The target is a bacterial STAS domain-containing protein. Its binding site is a mostly helical surface, with flanking loops, that mixes hydrophobic, polar and charged side chains.

Target sequence: MQEFGENITVAKQDEISIIGISNNLGYETADDLREAYNQIEVGKKIVIDLGQVTITTSRGMATLLSIIIEGEEKEQEFCLCNVSEPCLVIIDAMNILEYVEGLEILDNLEEGIAHFS

Starting design, a minibinder of 66 residues: MSKKKIEIVDKYEARNAAFVLYALKEKKKELEKETGMSKKEILKEVIKFMDKISEILEKIVLELLE

Backbone model:
Amino acid sequence: MQEFGENITVAKQDEISIIGISNNLGYETADDLREAYNQIEVGKKIVIDLGQVTITTSRGMATLLSIIIEGEEKEQEFCLCNVSEPCLVIIDAMNILEYVEGLEILDNLEEGIAHFS
Amino acid sequence: MSKKKIEIVDKYEARNAAFVLYALKEKKKELEKETGMSKKEILKEVIKFMDKISEILEKIVLELLE
């Protein structure tokens, strides 16, 4: 498990990379999220665990959504799990599930890992 | 920017979440009326707009702290 700042972890399990976000998806966490994502190789399957995110910002969400779009061009696949209401409201408003083929929202980390297994 | 200022900006954005959501929906509607833009191009532009909102709210917070 690798750490990026105080709030971002990356764990690797086979072809799956798991990004854990352990606090607010705000200004500082957005930069750490970008750094964590940048080290993940092309073609990987990525689970983003939002289980401890209760507050988000426009910058934090912009970073998250940019990563998902960038990953499509790198043949990466994403799913999100443990998505809280503040995040869901923005995700729904953006219609990102309609724009990014294969993107799924799953209840928890176990389901996210199973999705790619 | 200091951690304290970051926390204040983050809280201010949370309090203005309804405004942010409204602004995003309106920007998306505006772009959807334009011809020649793909769904992905629209999404990328809305994401850029979302980042711009963050810059505006940051400036407002910094002016209030002066």

The binder meets the target with two helices. Each variant edits the template, meaning the best binder so far. All structures and binding outcomes here come from computation, not from measurement.

## Variant 1: M50→H

Binder M50, in helix 2, rests against target S58, M61, A62 and M94. What does M50→H do?

Result: The variant is predicted to bind far worse, and no reliable bound structure emerges. A rigid, polar ring probably suits this largely hydrophobic patch less than flexible methionine does.

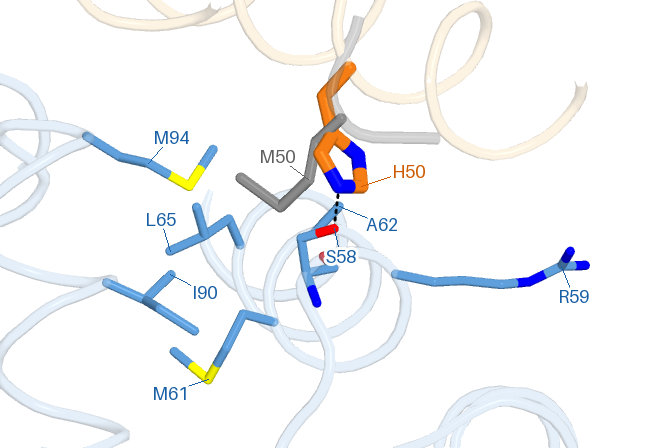
M50→H near target S58, M61, A62 and M94, with the old side chain gray, the new one orange and target residues blue. Here and below, any dashes link polar atoms that lie close in one sampled model; the description keeps to bonds found in a majority of the models.

## Variant 2: I6→Q + M50→H

Binder I6, in helix 1, grazes target Y27 and E28, while M50 lies against the patch around target M61. How does I6→Q + M50→H fare?

Result: Predicted binding is again far worse, with the binder's placement uncertain. The histidine alone is enough for such a loss, so the glutamine's effect cannot be judged.

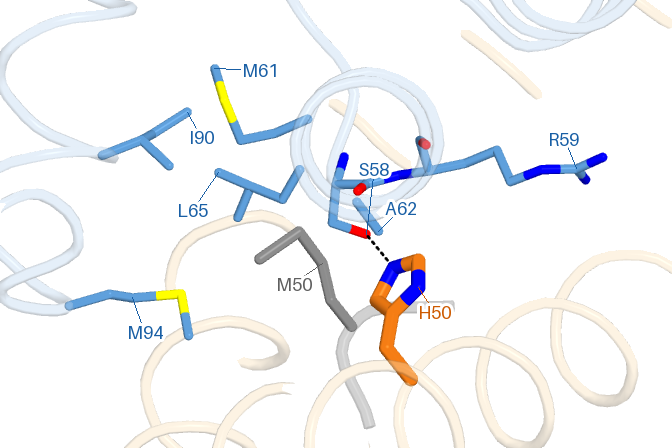
M50→H among target S58, M61, A62, L65 and M94.

## Variant 3: S54→E

In helix 2, binder S54 touches target S58 and R59. What follows from S54→E?

Result: This design is predicted to bind worse. The glutamate lies against target Y27 and R59, and binder D51 gains a salt bridge to that arginine, but binder E58 loses its packing against target Y27. A longer, charged side chain may crowd this corner.

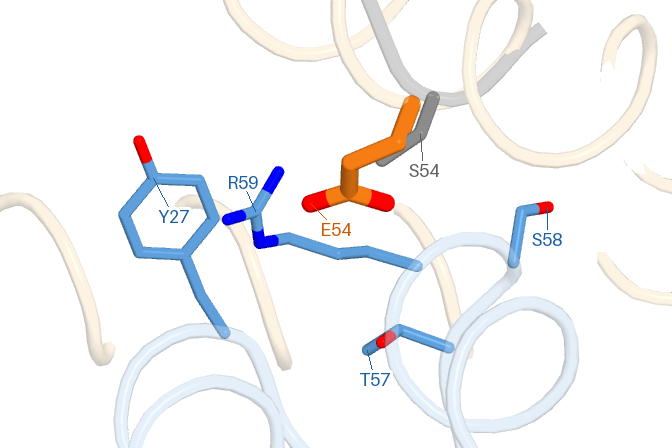
S54→E beside target Y27, S58 and R59.

## Variant 4: K40→R + L57→I

Binder K40 forms a salt bridge with target E72, while L57, also in helix 2, has no lasting target contact. What comes of K40→R + L57→I?

Result: The variant is predicted to bind better, and both edits enter the template. R40 keeps the bridge and adds a hydrogen bond to the backbone of target I69, although binder K44 loses its bridge to target E73. Arginine's extra hydrogen-bond donors may help, but neither edit is tested alone.

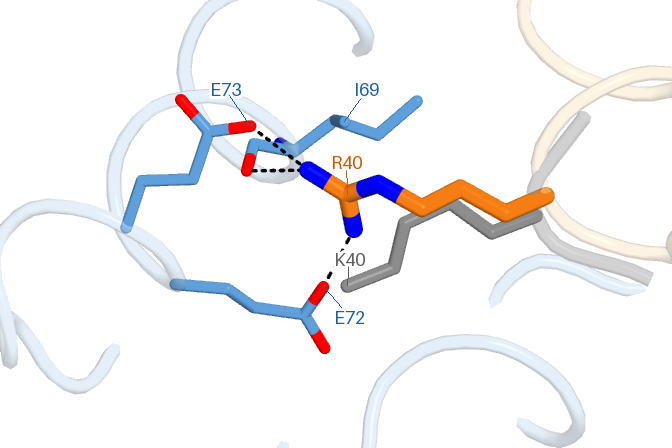
K40→R with target I69, E72 and E73.

## Variant 5: E13→S

Binder E13, in helix 1, sits against target T57 and S58, hydrogen-bonding to the latter's backbone and side chain. How does E13→S compare?

Result: Binding is predicted to be worse. Serine retains only the contact with target T57, probably because it is too short to make the hydrogen bonds.

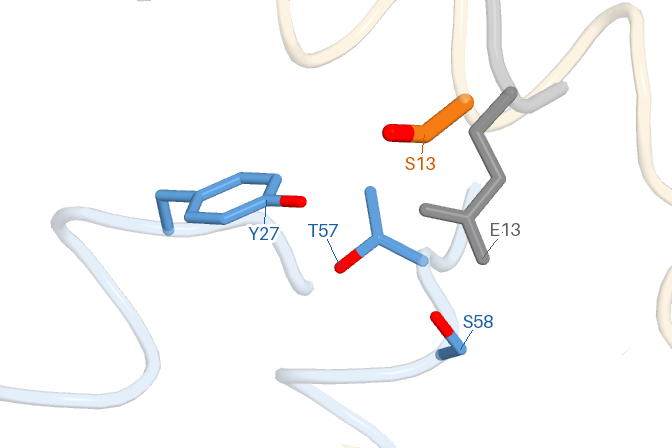
E13→S near target Y27, T57 and S58.

## Variant 6: K39→L

Binder K39, in helix 2, leans on target Y99. What happens with K39→L?

Result: The design is predicted to bind far worse and cannot be placed on the target with confidence. Branched leucine may be a poor substitute for lysine's flexible stem and charged tip, but there are no dependable contacts to confirm this.

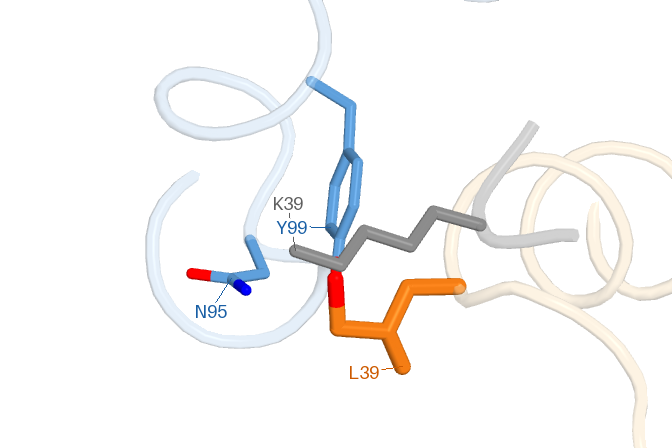
K39→L beside target N95 and Y99.

## Variant 7: N16→H

Binder N16, in helix 1, makes no persistent contact with the target. Does N16→H matter?

Result: Predicted binding is better, so H16 joins the template. Histidine makes no persistent contact either, but binder I6 now packs against target E28, and binder E32 hydrogen-bonds to target Y99. The benefit is presumably indirect, as contacts at the edited position do not explain it.

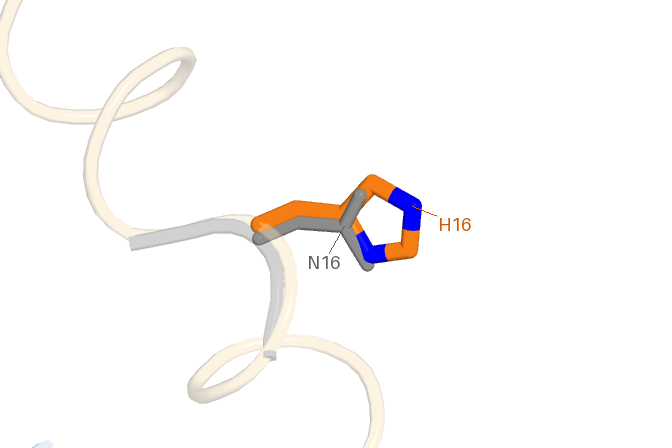
N16→H, with no target residue close enough to show.

## Variant 8: E32→W

From helix 1, binder E32 hydrogen-bonds to target Y99. What is the effect of E32→W?

Result: The tryptophan variant is predicted to bind worse. Its ring only brushes target Y99, and binder K28 loses its packing against target M94, N95 and Y99. A carboxylate that can accept a hydrogen bond seems more useful here than aromatic bulk.

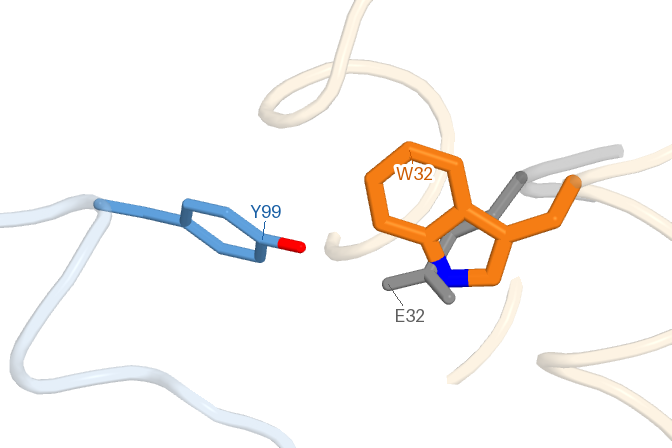
E32→W next to target Y99.

## Variant 9: R40→E

Binder R40 now forms salt bridges with target E72 and E73 and a hydrogen bond to the backbone of target I69. What does the charge reversal R40→E bring?

Result: It brings worse predicted binding. The glutamate gives up those partners and hydrogen-bonds to target Y99, which loses its bond to binder E32. Repulsion from the target's two glutamates is a likely cause.

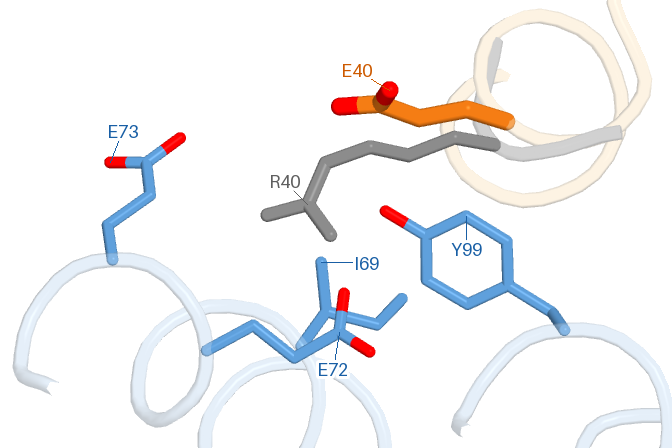
R40→E with target I69, E72, E73 and Y99.

## Variant 10: E13→Y

Binder E13 touches target T57 and hydrogen-bonds to target S58. How does the design respond to E13→Y?

Result: It is predicted to bind far worse. Yet tyrosine keeps the hydrogen bonds and also reaches target T56, so local contacts do not explain the drop. The missing charge or added bulk may shift the binder, whose K28 and E32 both lose contact with target Y99.

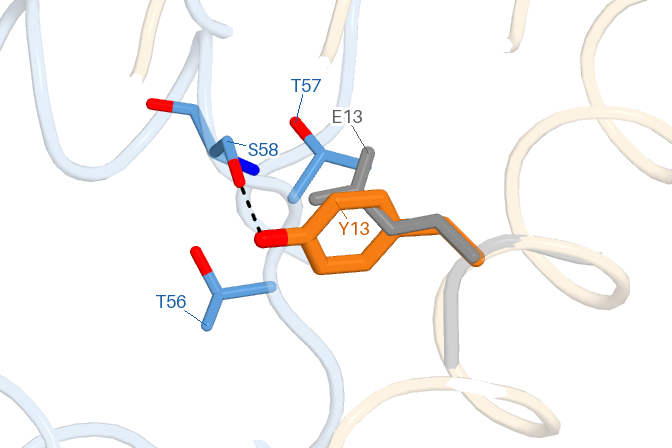
E13→Y against target T56, T57 and S58.

## Variant 11: E26→K

Binder E26, in helix 1, has no regular partner on the target. What does E26→K change?

Result: The variant is predicted to bind worse. Lysine finds no partner either, while binder K28 and E32 lose their contacts with target Y99. An indirect effect of the changed charge is possible, but the cause is unclear.

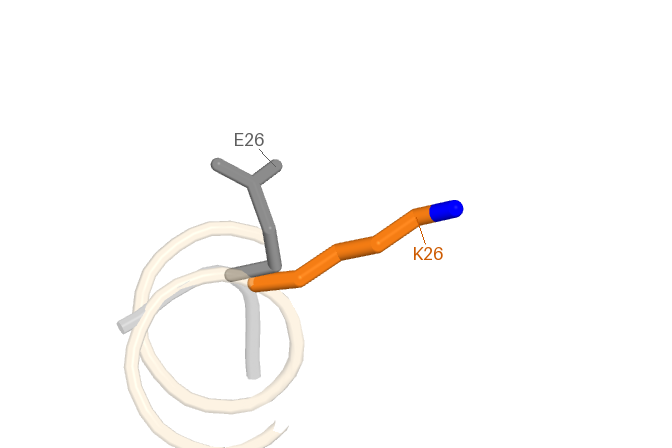
E26→K, with no target residue near enough to draw.

## Variant 12: K28→E

Binder K28, in helix 1, lies along target M94, N95 and Y99. Where does K28→E lead?

Result: Far worse binding is predicted. The glutamate hydrogen-bonds to target Y99 but leaves M94 and N95, and the distant binder E13 loses its hydrogen bonds to target S58. Lysine's long stem and positive charge may help seat the whole helix.

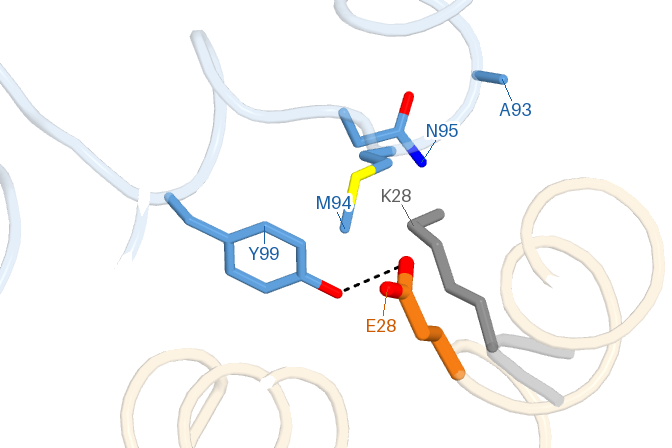
K28→E near target A93, M94, N95 and Y99.

## Variant 13: S54→A + E58→Q

In helix 2, binder S54 touches target R59, and binder E58 both packs against and hydrogen-bonds to target Y27. What about S54→A + E58→Q?

Result: Predicted binding is about the same, and the template stays. Glutamine only skims target Y27, but alanine contacts target Y27 and R59 and hydrogen-bonds to the tyrosine through its own backbone. The gain and loss may cancel.

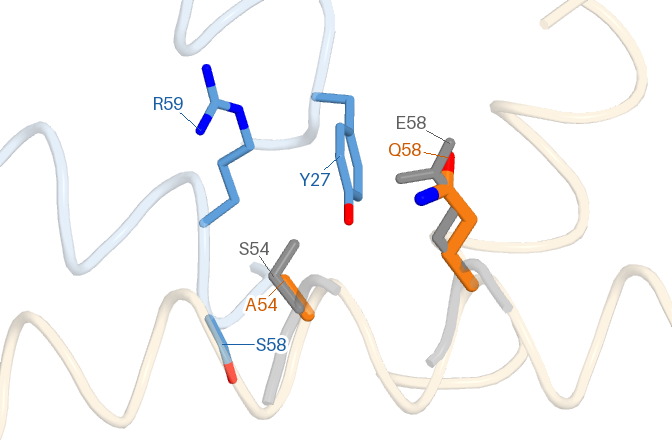
S54→A + E58→Q beside target Y27, S58 and R59.

## Variant 14: A14→L + I47→L

Binder A14, in helix 1, just reaches target I55, and binder I47, in helix 2, sits on target A62 and L65. How does A14→L + I47→L turn out?

Result: This variant is predicted to bind far worse, with no trustworthy arrangement of the complex. Extra bulk at position 14 or different branching at 47 could spoil the fit, and the two cannot be separated here.

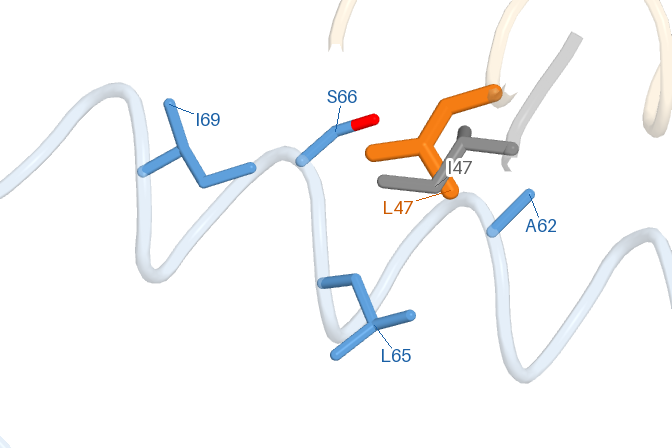
I47→L among target A62, L65, S66 and I69.

## Variant 15: D51→F

Binder D51, in helix 2, makes only glancing contact with target R59 and A62. What does D51→F do?

Result: The design is predicted to bind better and becomes the template. Phenylalanine packs against both residues, probably covering the alanine's methyl group and the arginine's hydrocarbon stem as a short, charged aspartate cannot.

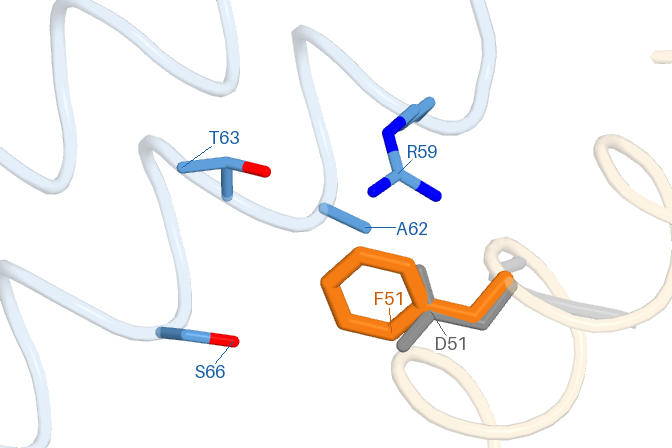
D51→F with target R59, A62, T63 and S66.

## Variant 16: K28→M + S54→A

In this template, binder K28 contacts target M94, and binder S54 contacts target R59. How does K28→M + S54→A compare?

Result: Binding is predicted to be worse. Methionine meets target Y99 instead of M94, alanine touches target S58 and R59, and helix 1 loses packing against target V89 and A93. Since S54→A appears earlier in a neutral pair, losing the lysine is the likelier cause, though this is not isolated.

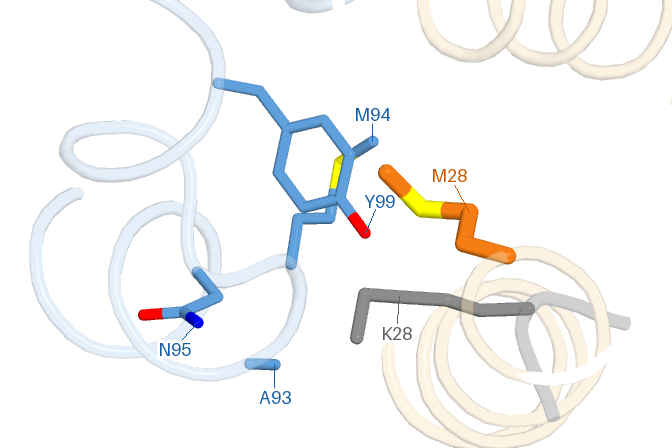
K28→M near target A93, M94, N95 and Y99.

## Variant 17: I6→Y

Binder I6 rests on target E28. What happens with I6→Y?

Result: Better binding is predicted, and Y6 is carried forward. The ring spans target Y27 and E28, while binder V9 gains packing and binder E13 a hydrogen bond with target Y27. Binder E58 loses its own bond to that tyrosine, but the broader contact from helix 1 seems to outweigh this.

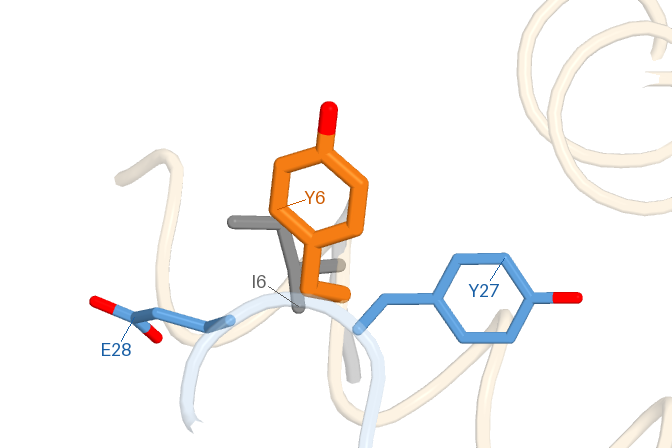
I6→Y against target Y27 and E28.

## Variant 18: A14→D

Binder A14 lightly touches target I55. Does A14→D make a difference?

Result: The variant is predicted to bind about as well, and the edit is not kept. Aspartate makes fuller contact with target I55, but placing a charge beside a hydrophobic residue may offset that gain.

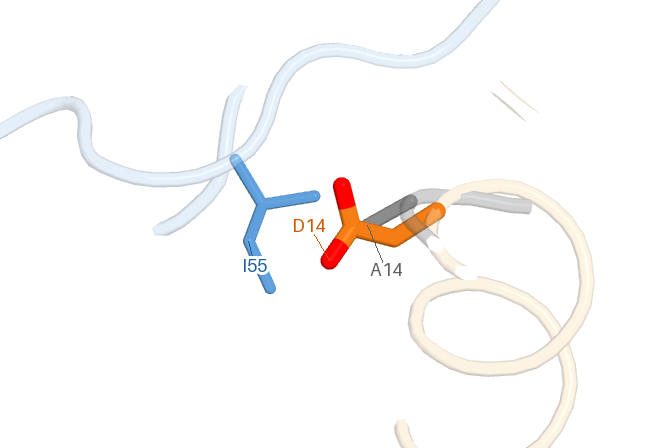
A14→D next to target I55.

## Variant 19: F51→M

Binder F51 now lies against target A62 and T63. What follows from F51→M?

Result: Predicted binding is essentially unchanged, so phenylalanine stays. Methionine keeps the contact with target A62 but not T63, suggesting that hydrophobic cover matters more here than an aromatic ring.

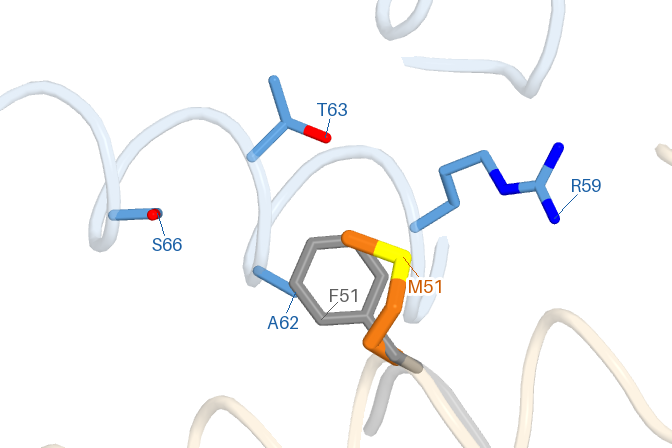
F51→M with target R59, A62, T63 and S66.

## The final design

The best design is variant 17, carrying I6→Y + N16→H + K40→R + D51→F + L57→I. It is predicted to bind far better than the starting design, and its interface is modelled with confidence.

Final sequence: MSKKKYEIVDKYEARHAAFVLYALKEKKKELEKETGMSKREILKEVIKFMFKISEIIEKIVLELLE

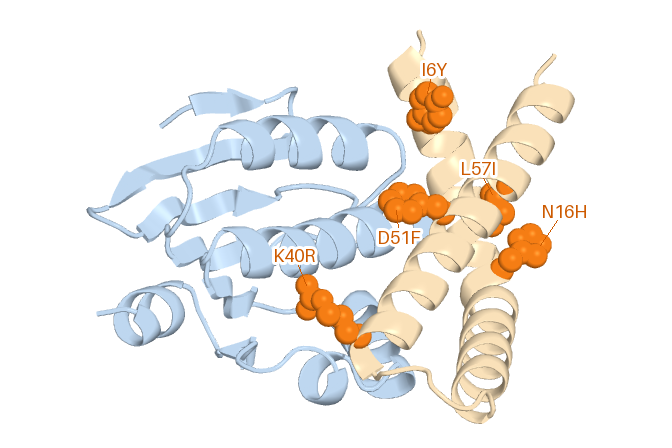
The final complex, with the target pale blue, the binder pale orange and side chains that differ from the start as orange spheres.

## What this target wants

The predictions favor a hydrophobic center on binder helix 2, where L43, V46, I47 and M50 cover the target surface around M61, A62, L65, I69 and M94. Beside it, binder position 51 does well with phenylalanine or methionine.

At one end, they favor tyrosine at binder position 6 against target Y27 and E28, glutamate at 13 hydrogen-bonding to target S58, and a small residue at 54. At the other, they favor binder R40 facing target E72, with binder K28, E32 and K39 gathered around target Y99. Binder H16 and E26 are also preferred, despite lacking steady contacts.

The predictions argue against histidine at binder position 50, serine or tyrosine at 13, glutamate at 54, and charge reversals at 26, 28 or 40. They also discourage swapping the binder's charged residues around target Y99 for hydrophobic ones.